Mutating a nanobody against a MazG-like protein

The target is a MazG-like family protein from Bacillaceae, possibly a single domain of it: MDMDAFLLRTALDAVESERKRQNEKWGRQRHDYGDWLKILVEEVGEVAQAMQKDMGWGKESDAGNLFEELVHTAAVAVAMAEQVFEQEGLHPGKERDESSKESG

The starting nanobody, numbered sequentially rather than by an antibody scheme: EVQLVESGGGVVQPGGSLRLSCVASRIDFSILIMAWYRQTPGNQRDWLATISNKGYIMYADSVKGRFTVSRDNAKNTVYLQMNSLRPEDTALYYCRDIRYGYWGQGTLVTVSS

The predicted pose of the binder on its target:
């Protein structure tokens, strides 16, 4: 595996593990997209804060790990994408049950 | 508190082998991305190898073919097998969790006749 493939795979695996952790902690989340946007903007704020700590402002703190904050932000976007995909591509309520139509 | 504890360092002759261990506690090891670094006095830490949570591995060119990283999730442990050791491998060796940024305290490896 070359370095670029390793970096991509490792970052994506981290996002996947965070999505699983979120589901374990909070269950399946669905929000209106205004609330999703507020959640996403909060995560971007955490990223900005981590970047400021990396610039040498104040004390070093493990709470500002940039990799971790970027993974959290990406996981929120993935959760949003899952909701979009469910609503537009995998809605089981539109299935084609011919027996239900016949008995109707 | 999360802890990473390295062990297995010691003194070996050139050409010898050592196996380092790093045990993680108070954390879900299965999602961690684990890496090994080493440091000589007055220098920055040099990256050696990384093993992802899914077991993908990357090595620095300086150790490729001589060092092997592995993990055992059941024991919350990452290993560094070091073979064909040279005097320039003398250093303090650290494990690191890349996922959250934790560092171990280090274990000393000395390669000398």
């Amino acid at each position: 595996m070359d370095m670029d493939a390793f970096l991509l795979r490792t970052a994506l695996d981290a996002v996947e593990s965070e999505r699983k952790r979120q589901n374990e902690k909070w269950g399946r989340q669905r929000h209106d997209y205004g609330d999703w946007l507020k959640i996403l903007v909060e995560e971007v704020g955490e990223v900005a804060q981590a970047m400021q700590k990396d610039m040498g402002w104040g004390k070093e703190s493990d709470a500002g790990n940039l990799f971790e904050e970027l993974v959290h932000t990406a996981a929120v976007a993935v959760a949003m994408a899952e909701q979009v995909f469910e609503q537009e591509g995998l809605h089981p309520g539109k299935e084609r049950d011919e027996s239900s139509k016949e008995s109707g | 508190e999360v802890q990473l504890v390295e062990s297995g360092g010691g003194v070996v002759q050139p050409g010898g082998s050592l196996r380092l261990s790093c045990v993680a506690s108070r954390i879900d090891f299965s999602i961690l991305i684990m890496a090994w670094y080493r440091q000589t006095p007055g220098n920055q830490r040099d990256w050696l190898a990384t093993i992802s949570n899914k077991g993908y591995i990357m090595y620095a060119d300086s150790v490729k073919g001589r060092f092997t990283v592995s993990r055992d999730n059941a024991k919350n442990t990452v290993y560094l097998q070091m073979n064909s050791l040279r005097p320039e491998d003398t250093a303090l060796y650290y494990c690191r969790d890349i996922r959250y940024g934790y560092w171990g305290q280090g274990t000393l490896v000395t390669v000398s006749s």

All structures and binding changes here come from a computational model, not from measurement.

1. Binder Gly101, in CDR3, only grazes target Asn65. Is p.Gly101Trp worth synthesizing for tighter binding? Prediction: No, it probably binds worse. The model cannot place this mutant reliably. A bulky indole may crowd the loop or restrict a backbone that glycine leaves flexible. The starting design remains the current lead.

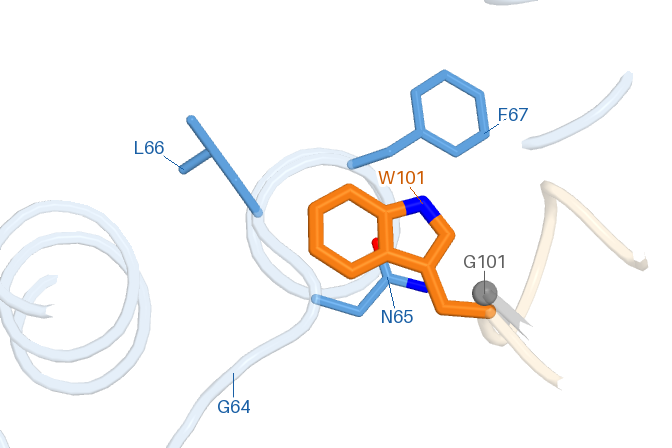
Mutation p.Gly101Trp near target Asn65 and Phe67, with the old side chain gray, the new one orange and target residues blue. Dashes in these pictures mark polar contacts in a single prediction; the text goes by what most predictions agree on, which may be fewer bonds.

2. Binder Arg99, in CDR3, forms a salt bridge with target Glu18 but lies near positively charged Arg21. Is p.Arg99Tyr harmful or helpful to the complex? Prediction: Helpful, and it becomes the current lead. Tyr99 hydrogen-bonds to Glu18, rests against Phe67, Glu68 and Val71, and takes over binder Tyr100's backbone bond to Asn65. Binder Ile31 shifts from target Ser17 to Arg21, while binder Asn53 gains a hydrogen bond to Ser17. The neutral ring probably relieves repulsion while covering a partly hydrophobic patch.

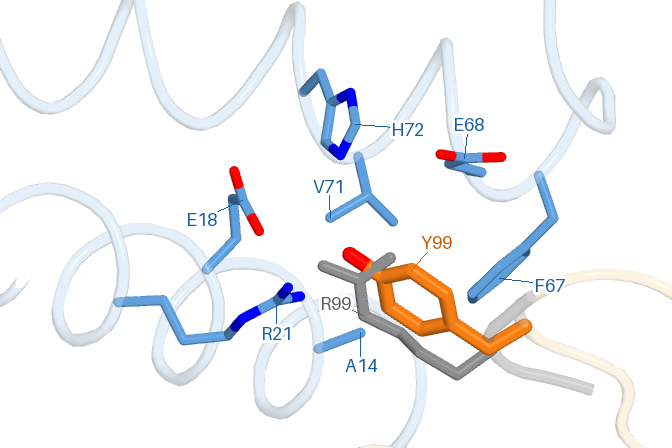
Mutation p.Arg99Tyr with target Glu18, Arg21, Phe67, Glu68 and Val71.

3. Binder Ile57, in CDR2, skims target Phe6; Tyr100, in CDR3, hydrogen-bonds to target Arg21 and contacts Glu68; Gly101 grazes target Asn65. Does p.Ile57Val/p.Tyr100Phe/p.Gly101Ser bind more tightly than the current lead? Prediction: No, less tightly. Val57 stays marginal and Ser101 meets Asn65. Phe100 keeps Glu68 and gains a backbone bond to Asn65, but loses the Arg21 bond. That loss or a stiffer loop could matter, though no mutation is isolated.

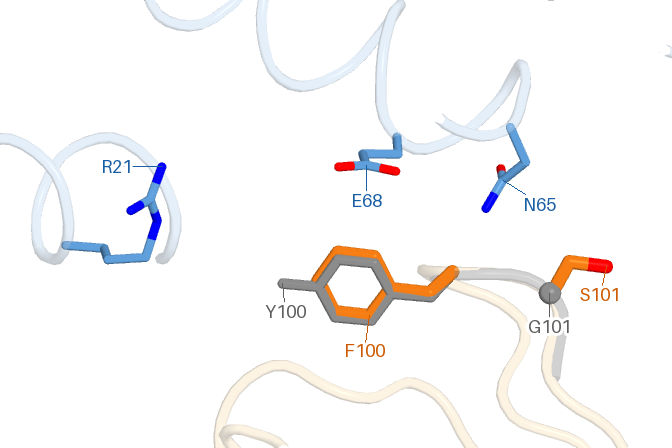
Mutations p.Tyr100Phe/p.Gly101Ser with target Arg21, Asn65 and Glu68.

4. Binder Tyr56, in CDR2, lies against target Met1, Phe6 and Arg9, while Tyr99 bridges target Glu18 and the Phe67 patch. Is p.Tyr56Thr/p.Tyr99Lys a gain or a loss for binding? Prediction: Seemingly a large loss. No dependable binding arrangement emerges. Two rings disappear at once, and lysine may revive the repulsion with Arg21, but their shares cannot be separated.

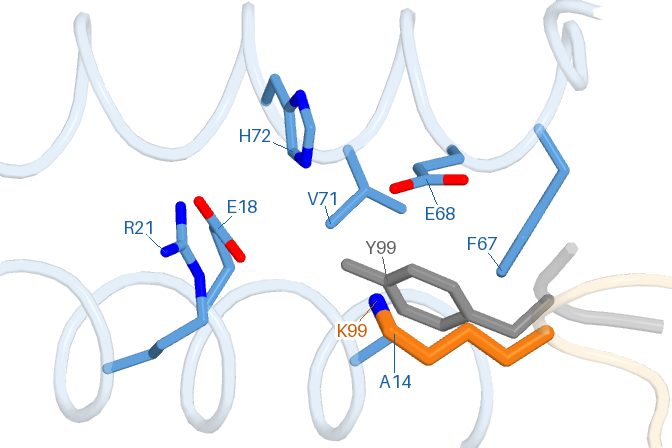
Mutation p.Tyr99Lys with target Glu18, Arg21, Phe67 and Val71.

5. Binder Asn53, in CDR2, hydrogen-bonds to target Ser17; Tyr56 covers target Met1, Phe6 and Arg9; Tyr100 engages target Arg21 and Glu68. Is p.Asn53Lys/p.Tyr56Phe/p.Tyr100Trp worth making for tighter binding? Prediction: No, it probably binds far worse. Its placement is too uncertain to read contacts from. A new charge at 53 or extra bulk at 100 might fit poorly, but the cause is unresolved.

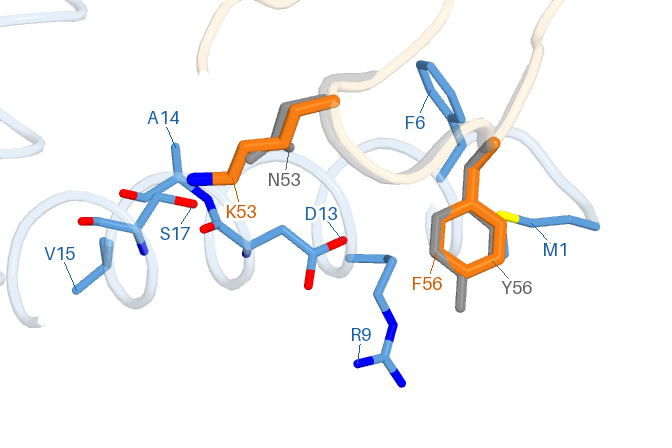
Mutations p.Asn53Lys/p.Tyr56Phe, laid onto the earlier design's pose, with target Met1, Phe6, Arg9, Asp13 and Ser17.

6. Binder Ser52, in CDR2, touches target Thr10, Asn53 bonds to target Ser17, and Tyr99 reaches target Glu18, Asn65 and the Phe67 patch. Does p.Ser52Pro/p.Asn53Leu/p.Tyr99Leu harm or help the complex? Prediction: It harms it greatly. The model settles on no trustworthy complex. Proline may distort CDR2, and leucine at 99 offers neither tyrosine's flat face nor its hydroxyl.

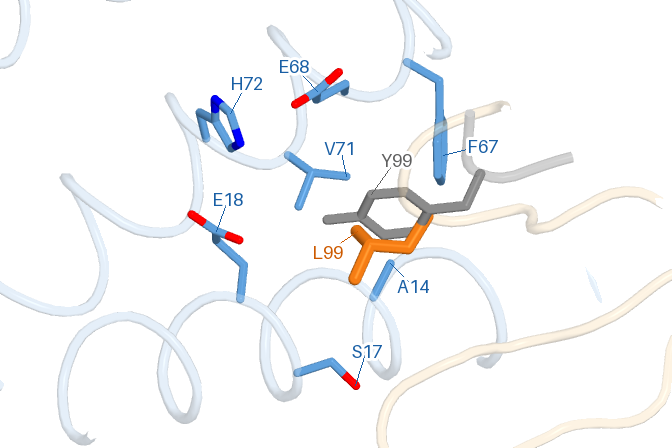
Mutation p.Tyr99Leu with target Glu18, Phe67, Glu68 and Val71.

7. Binder Ile33, in CDR1, contacts target Thr10 and Phe67; Ile57 skims target Phe6; Tyr99 also meets Phe67, along with Glu18, Glu68 and Val71. Does p.Ile33Phe/p.Ile57Ser/p.Tyr99Trp hold the target more tightly than the current lead? Prediction: No, far less tightly. The docking is unreliable. Enlarging two side chains that share Phe67 could overfill that space, although Ser57 may contribute too.

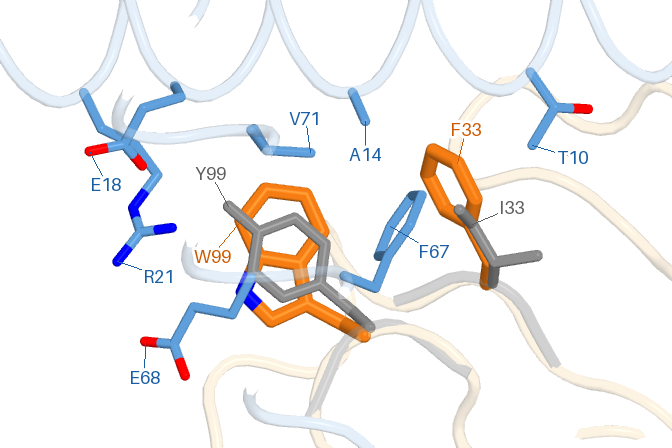
Mutations p.Ile33Phe/p.Tyr99Trp with target Thr10, Glu18, Phe67 and Val71.

8. Binder Lys54, in CDR2, rests against target Asp13. Does binding gain or lose from p.Lys54Thr? Prediction: Seemingly neither; a wash. Thr54 keeps that contact and hydrogen-bonds to Asp13. A short polar side chain apparently serves about as well as a long charged one here. The current lead keeps Lys54.

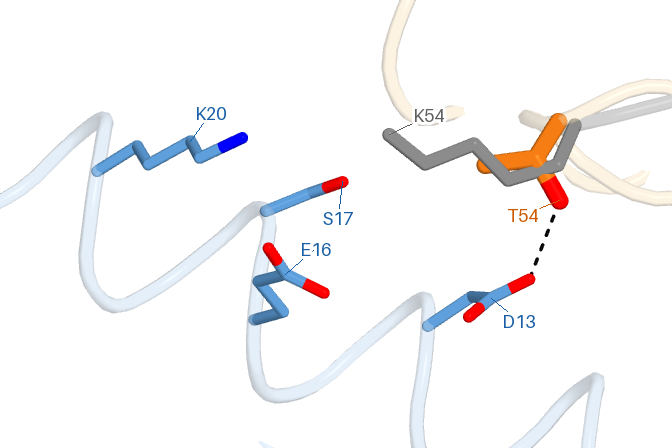
Mutation p.Lys54Thr with target Asp13, Glu16, Ser17 and Lys20.

9. Binder Lys54 touches target Asp13, Tyr56 covers target Met1, Phe6 and Arg9, and Tyr99 spans target Glu18 and the Phe67 patch. Would p.Lys54Tyr/p.Tyr56Asn/p.Tyr99Arg be worth synthesizing for tighter binding? Prediction: No, it probably binds worse. Tyr54 meets Asp13 and Glu16. Asn56 keeps Phe6 and bonds to Asp13 but gives up Met1 and Arg9, and binder Ser52 leaves Thr10. Arg99 bonds to Ser17, pairs with Glu18 and touches Phe67, yet again sits near Arg21. Reversing the tyrosine gain from mutant 2 plausibly explains part of the decline.

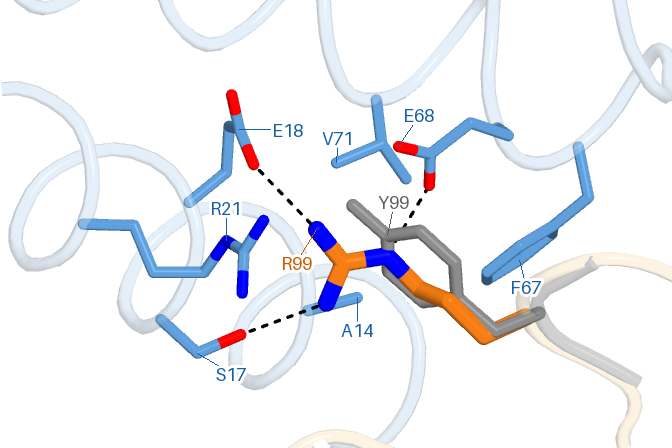
Mutation p.Tyr99Arg with target Ser17, Glu18, Arg21 and Phe67.

10. Binder Tyr56 contacts target Met1, Phe6 and Arg9, and Tyr100 contacts target Arg21 and Glu68. Is p.Tyr56Trp/p.Tyr100Asp helpful or harmful to the complex? Prediction: Harmful. Trp56 keeps the same partners. Asp100 makes a backbone bond to Asn65 but places a negative charge beside Glu68, so repulsion and the missing ring are the likelier culprits.

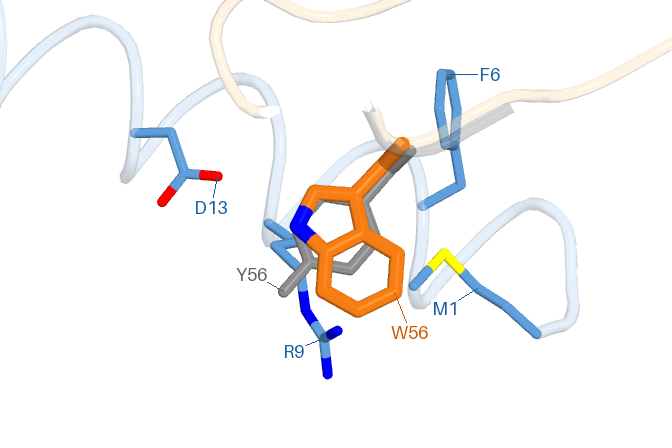
Mutation p.Tyr56Trp with target Met1, Phe6, Arg9 and Asp13.

11. Binder Tyr100 hydrogen-bonds to target Arg21 and leans on Glu68. Does p.Tyr100Asn bind more tightly than the current lead? Prediction: No, less tightly. Asn100 loses both contacts, making only a backbone bond to Asn65. Binder Ile31 also leaves Arg21, though Lys54 gains a salt bridge with target Asp13. Since even a neutral replacement falls short, the ring's coverage of Glu68 probably matters.

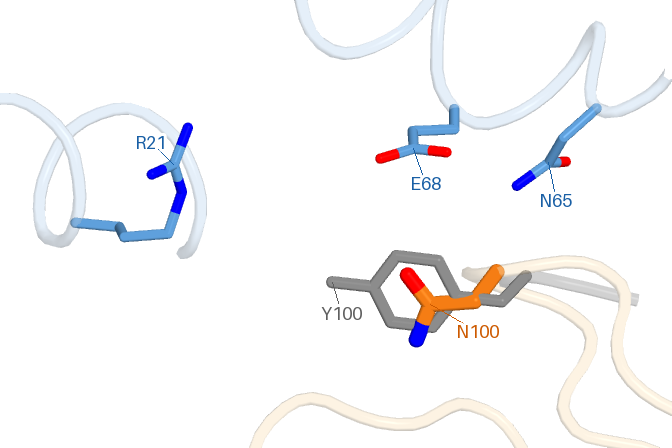
Mutation p.Tyr100Asn with target Arg21, Asn65 and Glu68.

12. Binder Asp28, in CDR1, brushes target Arg21, and Tyr99 bonds to target Glu18 and Asn65 while covering the Phe67 patch. Is p.Asp28Phe/p.Tyr99Phe a gain or a loss? Prediction: Seemingly a loss. Phe28 finds no lasting partner. Phe99 retains Phe67, Glu68 and Val71 but loses both hydrogen bonds. This suggests a role for the hydroxyl, although removing a negative charge near Arg21 could also count.

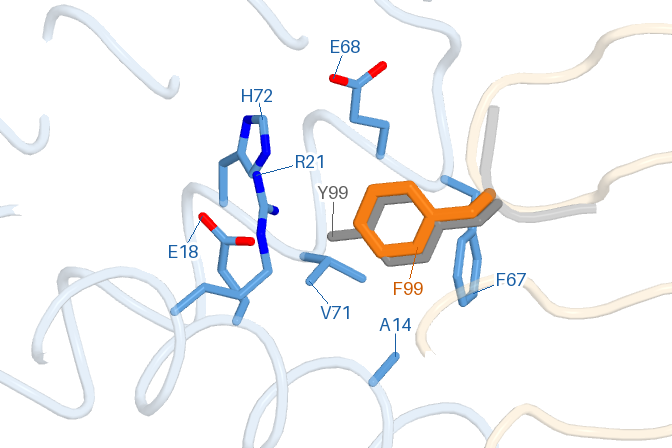
Mutation p.Tyr99Phe with target Glu18, Phe67, Glu68 and Val71.

13. Binder Asn53 hydrogen-bonds to target Ser17, and Tyr100 bonds to target Arg21 while touching Glu68. Is p.Asn53Met/p.Tyr100Phe worth synthesizing for tighter binding? Prediction: Yes, likely worth it, and both mutations enter the current lead. Met53 lies across Asp13 and Ala14, and Phe100 keeps Glu68. Binder Lys54 gains a salt bridge with Asp13, while Tyr99 loses Val71. Methionine's flexible, nonpolar chain may suit the helix surface around little Ala14. Neither mutation is isolated, but the Arg21 bond appears dispensable here.

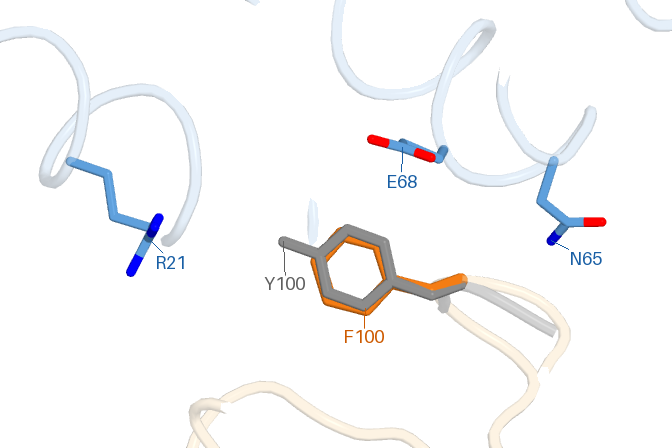
Mutation p.Tyr100Phe with target Arg21, Asn65 and Glu68.

14. Binder Tyr99 now contacts target Ala14, Phe67 and Glu68, with a backbone bond to Asn65, and Phe100 also touches Glu68. Is p.Tyr99Asn/p.Phe100Tyr harmful or helpful to the complex? Prediction: Very harmful. Asn99 only skims Asn65, Phe67 and Glu68, while Tyr100 keeps Glu68 and takes the backbone bond. Earlier leads carried Tyr100, so losing the ring at 99 is the more likely cause.

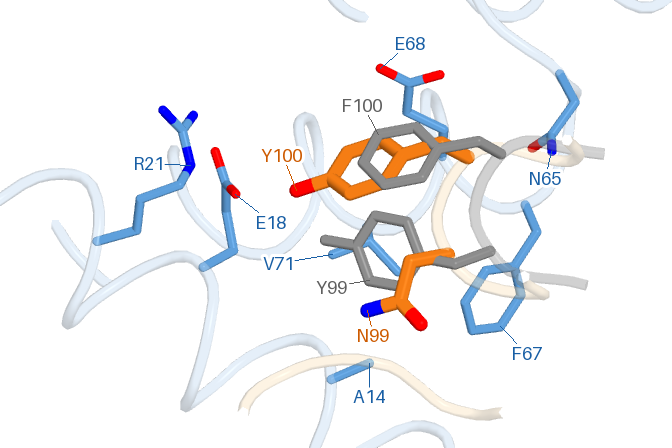
Mutations p.Tyr99Asn/p.Phe100Tyr with target Ala14, Asn65, Phe67 and Glu68.

15. Binder Arg96, at the base of CDR3, has no persistent contact with the target. Does p.Arg96Gly bind more tightly than the current lead? Prediction: No, less tightly. Gly96 has no such contact either, so the contacts leave this unexplained. Arginine may help hold the loop in shape.

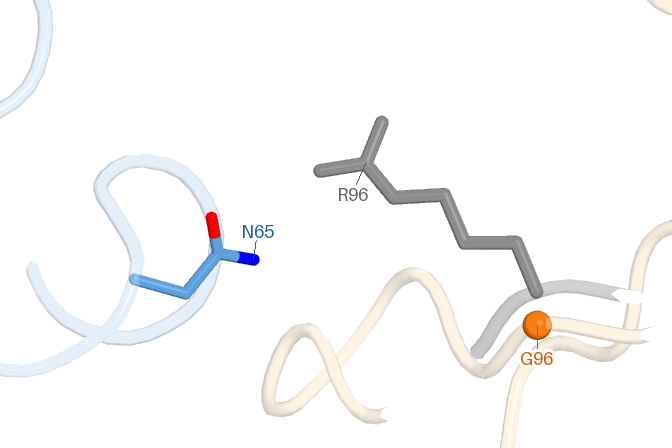
Mutation p.Arg96Gly with target Asn65.

16. Binder Ile31, in CDR1, grazes target Ser17; Ser52 touches target Thr10; Tyr56 covers target Met1, Phe6 and Arg9. Is p.Ile31Met/p.Ser52Asn/p.Tyr56Val a gain or a loss for binding? Prediction: Seemingly a gain, and all three mutations are kept. Met31 rests against Ser17 and Glu18, Asn52 hydrogen-bonds to Thr10 and Asp13, and Val56 retains tyrosine's partners. Binder Met58 adds target Met1 and Tyr99 regains Val71, although Lys54 loses its Asp13 salt bridge and nears positive Lys20. Added hydrogen bonds and closer packing plausibly outweigh that cost, but the credit is joint.

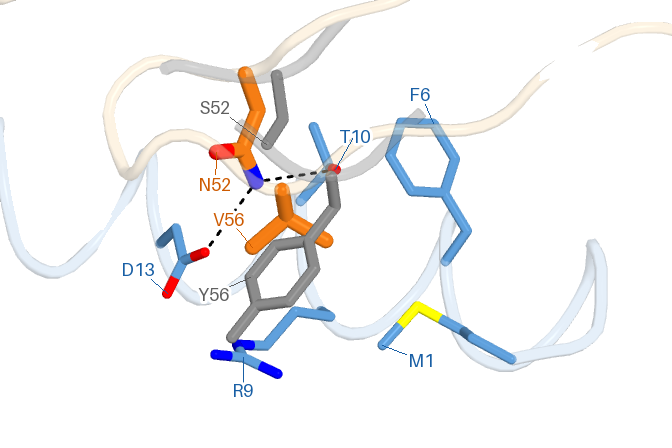
Mutations p.Ser52Asn/p.Tyr56Val with target Met1, Phe6, Arg9, Thr10 and Asp13.

The best design overall carries p.Ile31Met/p.Ser52Asn/p.Asn53Met/p.Tyr56Val/p.Arg99Tyr/p.Tyr100Phe. It is predicted to bind far better than the start, with moderate confidence in the interface.

Final sequence: EVQLVESGGGVVQPGGSLRLSCVASRIDFSMLIMAWYRQTPGNQRDWLATINMKGVIMYADSVKGRFTVSRDNAKNTVYLQMNSLRPEDTALYYCRDIYFGYWGQGTLVTVSS

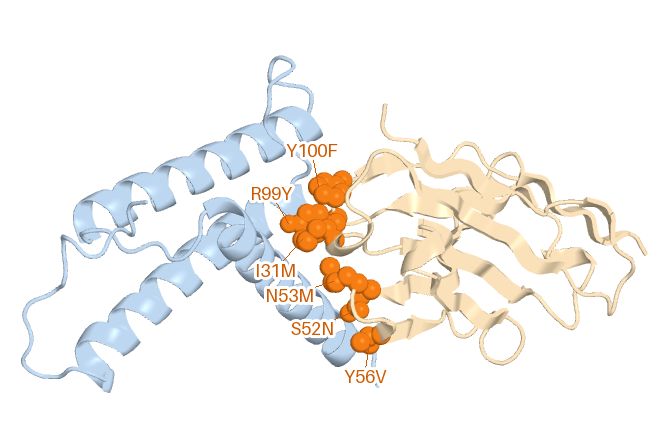
The final complex, with the target pale blue, the binder pale orange and side chains that differ from the start as orange spheres.

What does this target want? The predictions favor tyrosine at binder position 99, against target Ala14, Phe67, Glu68 and Val71; this is the only gain traced to a single mutation. They also favor a phenylalanine or tyrosine ring at 100 over target Glu68, with CDR3's backbone bonding to Asn65.

Along the target's first helix, the favored combination has binder Met31 at Ser17 and Glu18, Met53 at Asp13 and Ala14, and Asn52 hydrogen-bonding to Thr10 and Asp13. Position 54 accepts lysine, which finally pairs with target Glu16, and tolerated threonine in an earlier lead. Binder Trp47, Thr50, Val56 and Met58 cover the largely nonpolar patch around target Met3 and Phe6, where position 56 needs no ring. Binder Ile33 bridges target Thr10 and Phe67.

The predictions argue against positive charge at binder position 99, short polar or acidic side chains at 100, tryptophan at 101 and glycine in place of Arg96. Proline at 52 and phenylalanine at 33 are suspect too, but appear only alongside other mutations.